# Mutating a helical minibinder against a DUF3501 family protein

The binder covers a largely helical surface of its target, a DUF3501 family protein from a Chloroflexota bacterium. Exposed strand residues and nonpolar patches lie there among arginines and acidic side chains. All structures and binding effects described here are inferred by computation rather than observed.

Target sequence: MGRELVPEEIRAGTAYETVRGDERSRIAALQRYRRVSLGRVLSLVFQNRETLTAALEEMLRTQRSAEPDRVAAGVAAFNAMLPDDPVLGATLYVDVADPAELAQAIADLGGIERSVYLDIGGERVGGLPDAREAEDEAAGAWHISFALGDPHRDAWSTGAEIAVGVEHPACSARVVLGEEQRRAIGADL

Starting binder sequence: MKFSPLQILIILLSKIFKNSDDDDFEEAFQALISMVKFPSKKASFNFTKAFYLKYLEKELIKEEEK

Structure prediction before any mutation:
Amino acid sequence: MGRELVPEEIRAGTAYETVRGDERSRIAALQRYRRVSLGRVLSLVFQNRETLTAALEEMLRTQRSAEPDRVAAGVAAFNAMLPDDPVLGATLYVDVADPAELAQAIADLGGIERSVYLDIGGERVGGLPDAREAEDEAAGAWHISFALGDPHRDAWSTGAEIAVGVEHPACSARVVLGEEQRRAIGADL
Amino acid sequence: MKFSPLQILIILLSKIFKNSDDDDFEEAFQALISMVKFPSKKASFNFTKAFYLKYLEKELIKEEEK
Repeated sequence: MGRELVPEEIRAGTAYETVRGDERSRIAALQRYRRVSLGRVLSLVFQNRETLTAALEEMLRTQRSAEPDRVAAGVAAFNAMLPDDPVLGATLYVDVADPAELAQAIADLGGIERSVYLDIGGERVGGLPDAREAEDEAAGAWHISFALGDPHRDAWSTGAEIAVGVEHPACSARVVLGEEQRRAIGADL
Repeated sequence: MKFSPLQILIILLSKIFKNSDDDDFEEAFQALISMVKFPSKKASFNFTKAFYLKYLEKELIKEEEK
């Protein structure tokens, strides 16, 4: 129901290459305050239309996929990940640099996608993963949705403390959002 | 230790990502993803999407450090 991405707004080929450097810098600045580190091995990035557009354009670039059918398929897949007020959307990923450690961490974190929560003014909202993505588990990245109610939106807008957390046998962490993160992520509401 | 075919793929892609420039990575990625027998085109796409969302984030962190 929010504005969906359409294939016509996705830049490819020369159009993307021309703007890529400036776009990567702009999106890096934007995503800086949308990222939350959860312990040593997990990160959560709250997505919006701009970050998802950038991710799709980069994916298509790497696949050398400028064909209309491939662009349309990518748009459809990424539209499912858009935040839709009052639903926030985020990518949870296993953030481990060493490849062998990465594979082991992914194996140890089974079920982690069902263990993420927001704590908004003392009330928890559990995150819900896209339930049918076994391939997400193998890649170590998942899309997580947080459906907020009116009290949560009110608490967010009035300055309540916001924390993001995970509770799992292999990883437990709780991080209070900084003011910049709070504002950047709250803009999706 | 034994890893599934998809876990082996993520290990290889992660190593190539650490050690390759953009053009070499893209070529190697296409080669490796095409060698894995996914149960469907949707499954292959879902893996690629998940990997690239993580990949993009790591690239943006490098961009921040400049």

The binder has 66 residues and three helices, the third supplying most of the contacts. Each trial mutates the running best and is compared with it.

## Q30N/L53M

Binder Gln30, in helix 2, grazes target Gln63, while Leu53, in helix 3, rests on target Phe78 and Met81. Predicted binding surpasses that of the starting design, and both mutations are carried forward. Asn30 hydrogen-bonds to the backbone of target Thr62, and Met53 contacts target Gln47, Ala55 and Phe78. The new bond or methionine's flexible fit could each explain the gain.

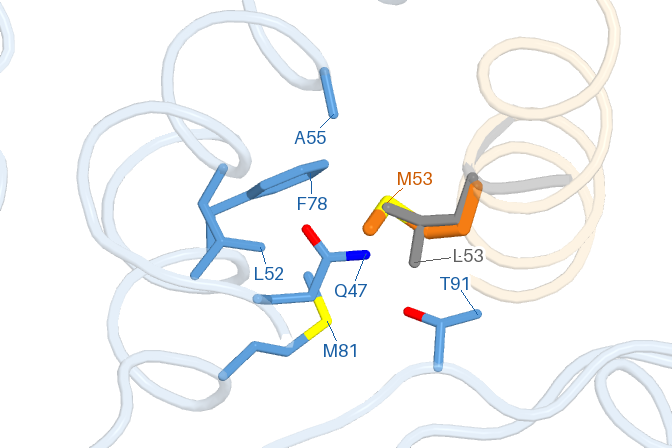
L53M near target Ala55, Phe78 and Met81, with the old side chain gray, the new one orange and target residues blue. Here and below, any dashes link polar atoms that lie close in one sampled model; the text counts only contacts that most of the models share.

## S14Y/E57K

Binder Ser14, in helix 1, touches target Pro99. Glu57, in helix 3, hydrogen-bonds to target Gln31, pairs with Arg35 and lies against Val45 and Tyr93. Predicted affinity declines sharply, and no reliable pose emerges. Lysine would replace a salt bridge with repulsion, although the bulky tyrosine may also interfere.

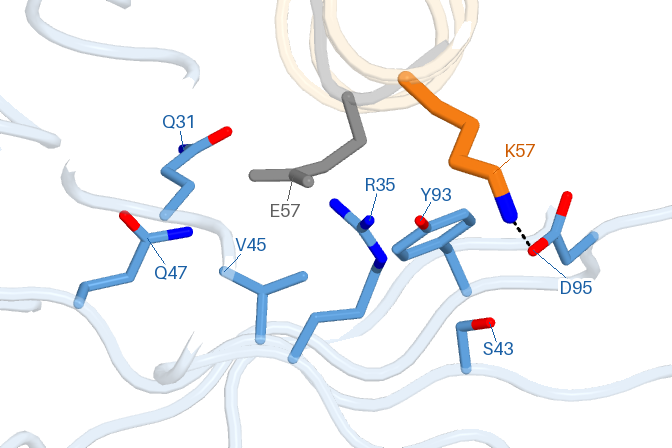
E57K near target Gln31, Arg35 and Tyr93.

## E26R/F47L

Binder Glu26, in helix 2, pairs with target Arg61 and touches Thr62; Phe47, in helix 3, covers target Glu135 and Ala139. The variant is predicted to bind like the running best and is set aside. Arg26 bonds to the backbone of target Arg61, perhaps offsetting repulsion from Arg61 and Arg64. The smaller Leu47 retains only target Glu135.

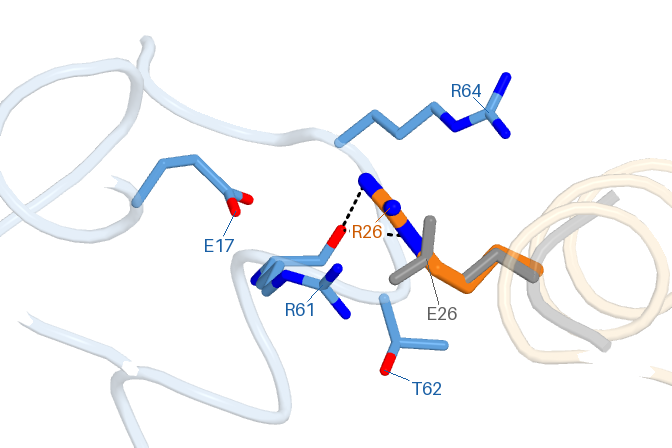
E26R near target Arg61, Thr62 and Arg64.

## F47Y/L60A

Binder Phe47 lies on target Glu135 and Ala139, and Leu60, further along helix 3, on target Ile27, Ala28 and Gln31. The computed effect is strongly unfavorable, leaving the binder's placement uncertain. Alanine probably sacrifices nonpolar packing, while tyrosine's hydroxyl may be hard to accommodate.

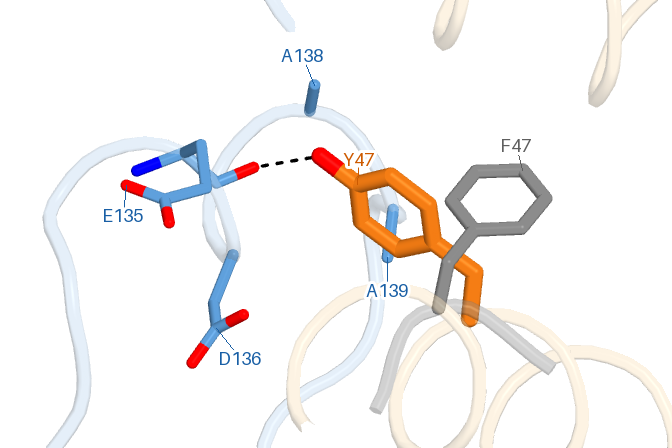
F47Y near target Glu135, Ala138 and Ala139.

## S14A/E57D

Binder Ser14 touches target Pro99, and Glu57 engages target Gln31, Arg35, Val45 and Tyr93. Modelled binding exceeds that of the running best, so both mutations are kept. Ala14 stays on the target proline. Asp57 preserves its predecessor's contacts and adds a hydrogen bond to target Tyr93. The shorter acid may fit better, though alanine's helix preference could also contribute.

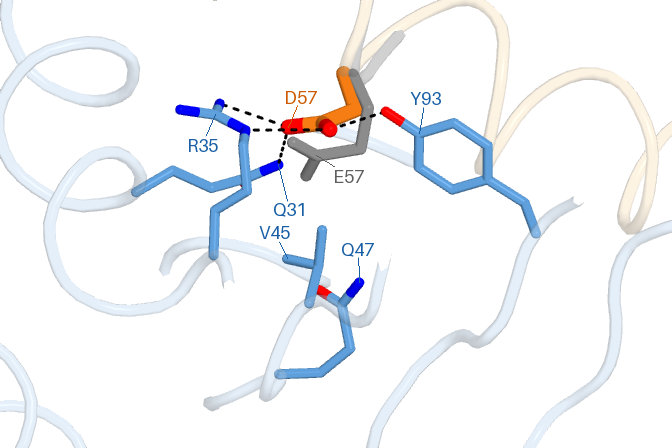
E57D near target Gln31, Arg35 and Tyr93.

## Y52K/M53E

Binder Tyr52 hydrogen-bonds to target Glu58 and Thr62 and packs against Met59; Met53 meets target Gln47, Ala55 and Phe78. Expected affinity falls steeply, with no dependable pose. Burying two charges on this substantially nonpolar patch is probably costly.

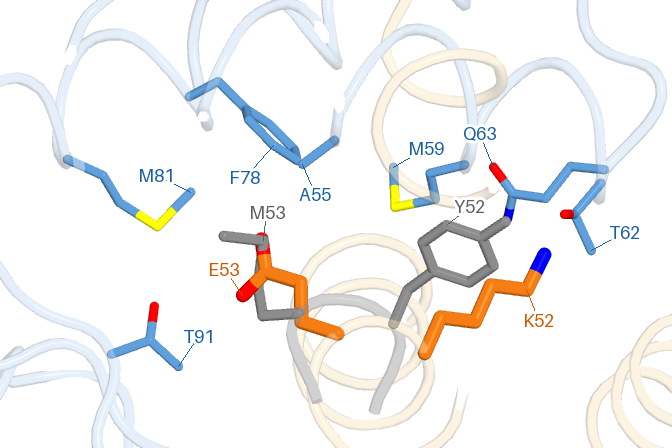
M53E and Y52K laid onto the earlier design's pose, near target Met59, Thr62 and Phe78.

## E27W/A43H

Binder Glu27, in helix 2, only brushes target Arg64, and Ala43, in helix 3, touches target Glu135. Carrying these mutations, the binder is predicted to bind far worse and cannot be placed with confidence. The sparse original contacts do not explain so large a loss.

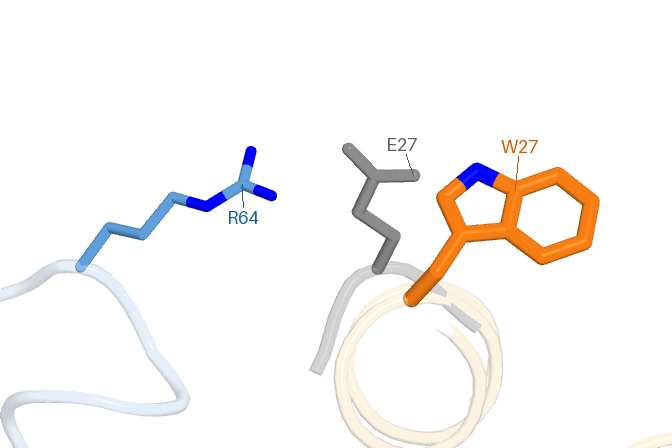
E27W laid onto the earlier design's pose, near target Arg64.

## A14K/K15F

Binder Ala14 and Lys15 both rest on target Pro99. The predicted effect is unfavorable. Lys14 reaches target Leu102 and the backbone of Val96, but Phe15 finds no stable partner. Losing both proline contacts may outweigh the new hydrogen bond.

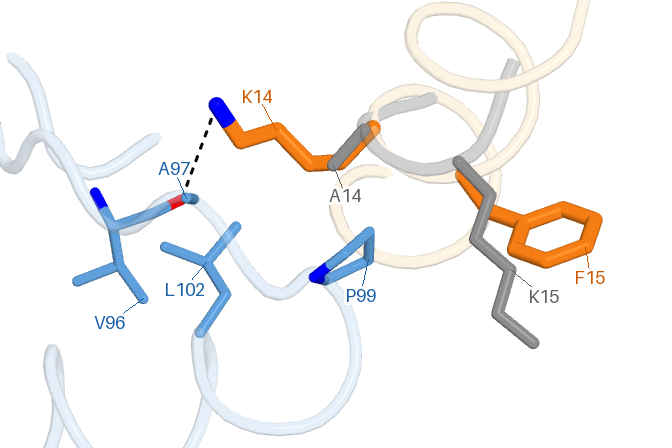
A14K and K15F near target Val96, Pro99 and Leu102.

## A50D/Y52F

Binder Ala50 lightly contacts target Glu135, Asp136, Ala139 and Ala141, while Tyr52 engages target Glu58, Met59 and Thr62. Predicted binding trails the running best by a wide margin, without a trustworthy pose. Aspartate would sit beside two target acids, and phenylalanine forfeits tyrosine's hydrogen bonds; either could be responsible.

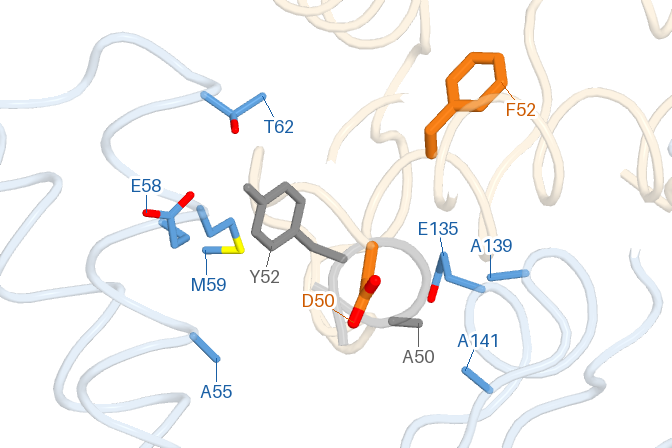
Y52F and A50D laid onto the earlier design's pose, near target Met59, Thr62 and Glu135.

## N46S/A50Y

Binder Asn46 packs against target Glu135, which Ala50 also skims. Computed affinity declines. Ser46 makes only faint contact, whereas Tyr50 bonds to target Glu133 and spreads over Ala141, Trp142 and His143. Helices 1 and 2 lose contacts, suggesting that the large ring shifts the binder.

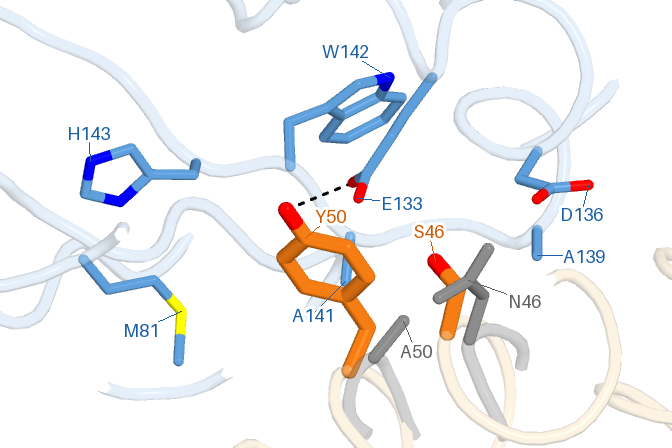
A50Y and N46S near target Glu133, Ala141 and His143.

## L56I/E63Q

In helix 3, binder Leu56 lies on target Ala55 and Glu58, and Glu63 bonds to target Ser25 and touches Ala28. The variant is expected to bind worse than the running best. Ile56 loses target Ala55, and Gln63 keeps its hydrogen bond but leaves target Ala28. Binder Glu64 also loses its bridge to target Arg35, so this stretch of helix may sit less snugly.

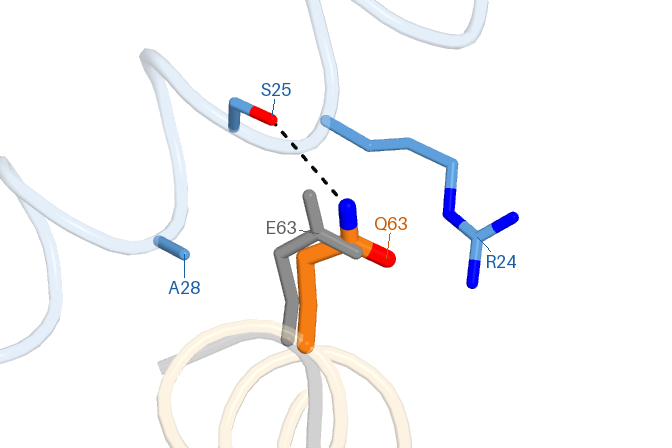
E63Q near target Arg24, Ser25 and Ala28.

## A43L/L56F

Binder Ala43 touches target Glu135, and Leu56 covers target Ala55 and Glu58. The modelled effect is neutral, and neither mutation is retained. Leu43 keeps the same partner, while Phe56 adds target Ala54. Both sites appear to accept extra bulk, with small losses elsewhere perhaps cancelling any benefit.

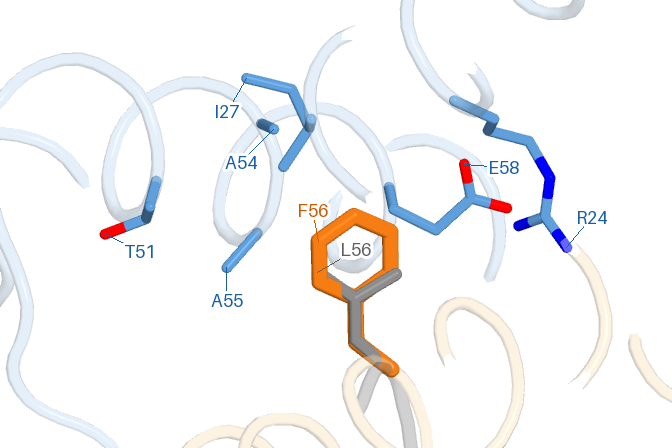
L56F near target Ala54, Ala55 and Glu58.

## K18N/D57E

Binder Lys18, in helix 1, rests on target Pro99, and Asp57 bonds to target Gln31 and Tyr93 while pairing with Arg35. Predicted binding trails that of the running best. Asn18 moves to the backbone of target Ala97. Glu57 keeps the salt bridge but loses both hydrogen bonds, consistent with a preference for aspartate, although its effect is not isolated.

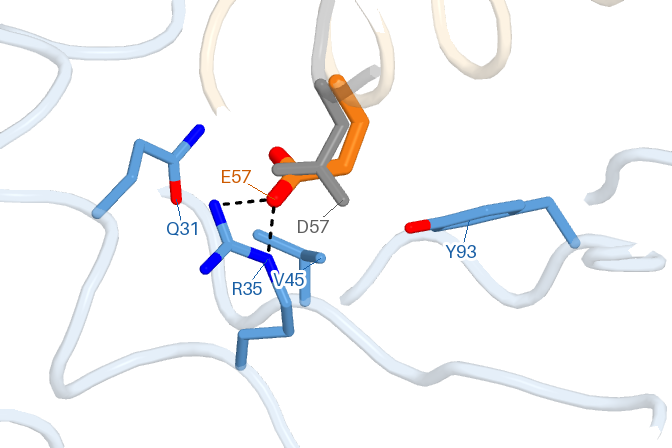
D57E near target Gln31, Arg35 and Tyr93.

## I11D/K49F

Binder Ile11, in helix 1, covers target Pro99 and Ala103; Lys49, in helix 3, lies along target Phe78 and Met81. Expected affinity drops. Phe49 settles into a broad nonpolar site that includes target Leu52 and Met59, but Asp11 scarcely reaches the proline. Lost packing on helix 1 may mask a useful phenylalanine.

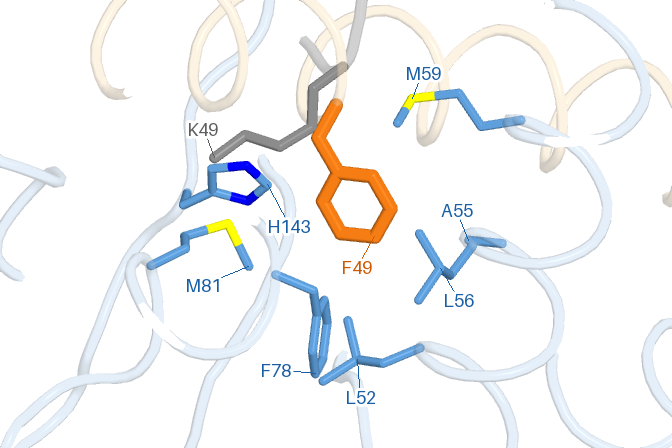
K49F near target Leu52, Met59, Phe78 and Met81.

## F47H/M53I

Binder Phe47 covers target Glu135, Ala138 and Ala139, and Met53 meets target Gln47, Ala55 and Phe78. The variant is predicted to bind worse. His47 turns to bond with target Asp136, and Ile53 shifts to target Met81 and Thr91. Both abandon their former partners, suggesting that shape matters along with hydrophobicity.

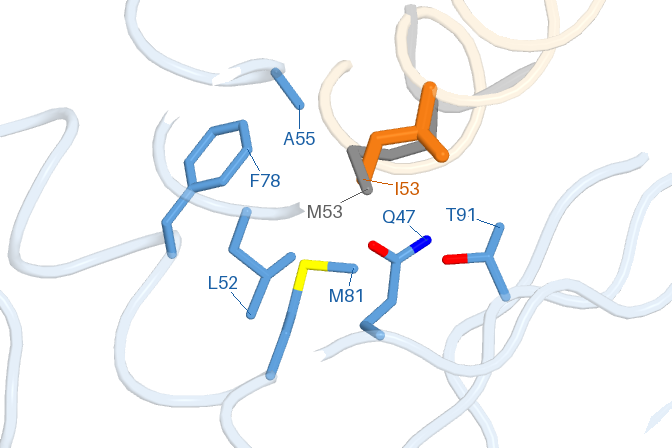
M53I near target Phe78, Met81 and Thr91.

## E26D/Y52F

Binder Glu26 now only packs on target Thr62, while Tyr52 bonds to target Glu58 and Thr62 and touches Met59. The computed effect is favorable, and both mutations are carried forward. Asp26 pairs with target Arg61 and hydrogen-bonds to Thr62, plausibly anchoring helix 2. Phe52 preserves the ring's packing. The hydroxyl thus seems dispensable, which points to A50D as the likelier cause of the loss with A50D/Y52F.

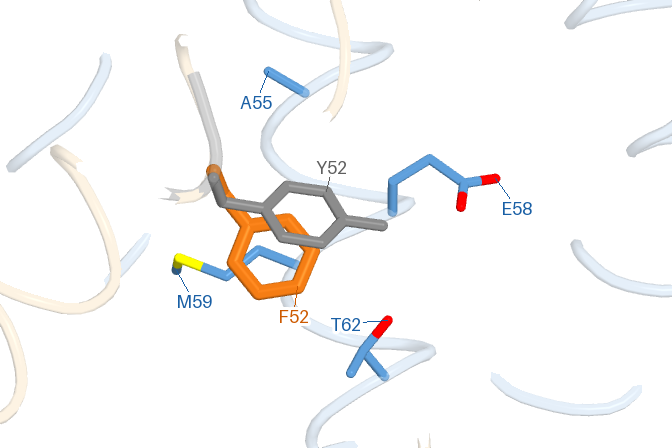
Y52F near target Glu58, Met59 and Thr62.

## E27D/I61R

Binder Glu27 has no persistent target contact, and Ile61, in helix 3, leans on target Arg35. Predicted binding resembles that of the running best, which stands. Asp27 pairs with target Arg64. Arg61 of the binder bridges to target Asp95 and bonds to Ser43 and Tyr93, but repulsion from target Arg35 and the cost of shedding water may cancel these gains.

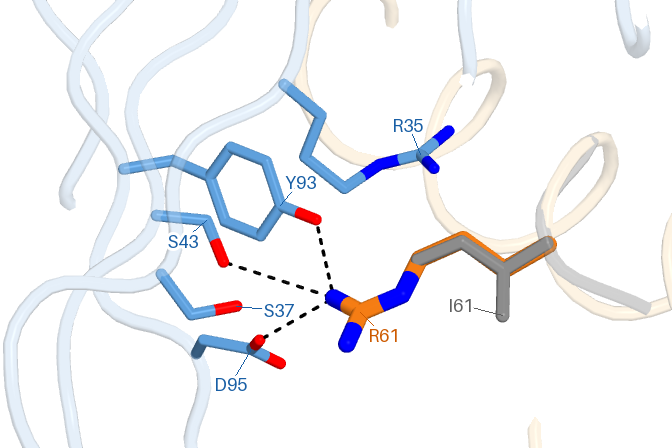
I61R near target Arg35, Ser43, Tyr93 and Asp95.

## What the target wants from a binder

The best design carries S14A/E26D/Q30N/Y52F/L53M/E57D. It is predicted to bind far better than the starting design, with a confidently modelled interface.

Final binder sequence: MKFSPLQILIILLAKIFKNSDDDDFDEAFNALISMVKFPSKKASFNFTKAFFMKYLDKELIKEEEK

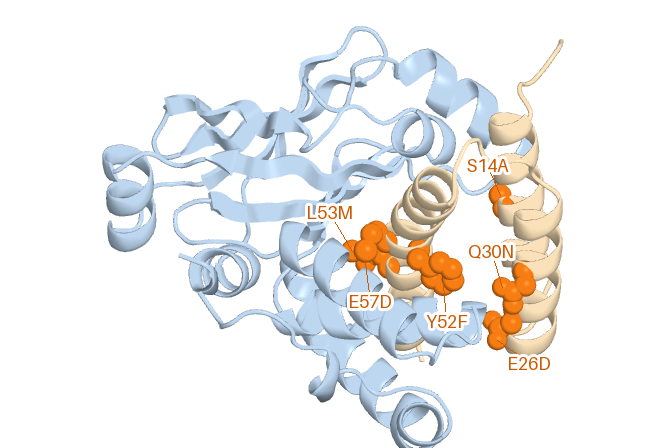
The final complex, with the target pale blue, the binder pale orange and side chains that differ from the start as orange spheres.

Because mutations come in pairs, preferences at single positions remain inferences. The predictions favor a nonpolar face on binder helix 3: an aromatic ring at 52 against target Met59, methionine at 53 against target Phe78, leucine or phenylalanine at 56, and leucine at 60 over target Ile27 and Ala28. Phenylalanine suits binder position 47, where leucine appears tolerated. On helix 1, Ile11, a small residue at 14, Lys15 and Lys18 cover the patch around target Pro99 and Ala103.

Around this packing, the predictions favor short polar side chains: binder Asp57 toward target Gln31, Arg35 and Tyr93, and binder Asp26 and Asn30 toward target Arg61 and Thr62. They disfavor lysine at binder position 57, charge at 11, 52 or 53, an acid at 50, and bulk at 14 or 50. Additional contacts bring no dependable gain in predicted binding, particularly when existing packing is given up for them.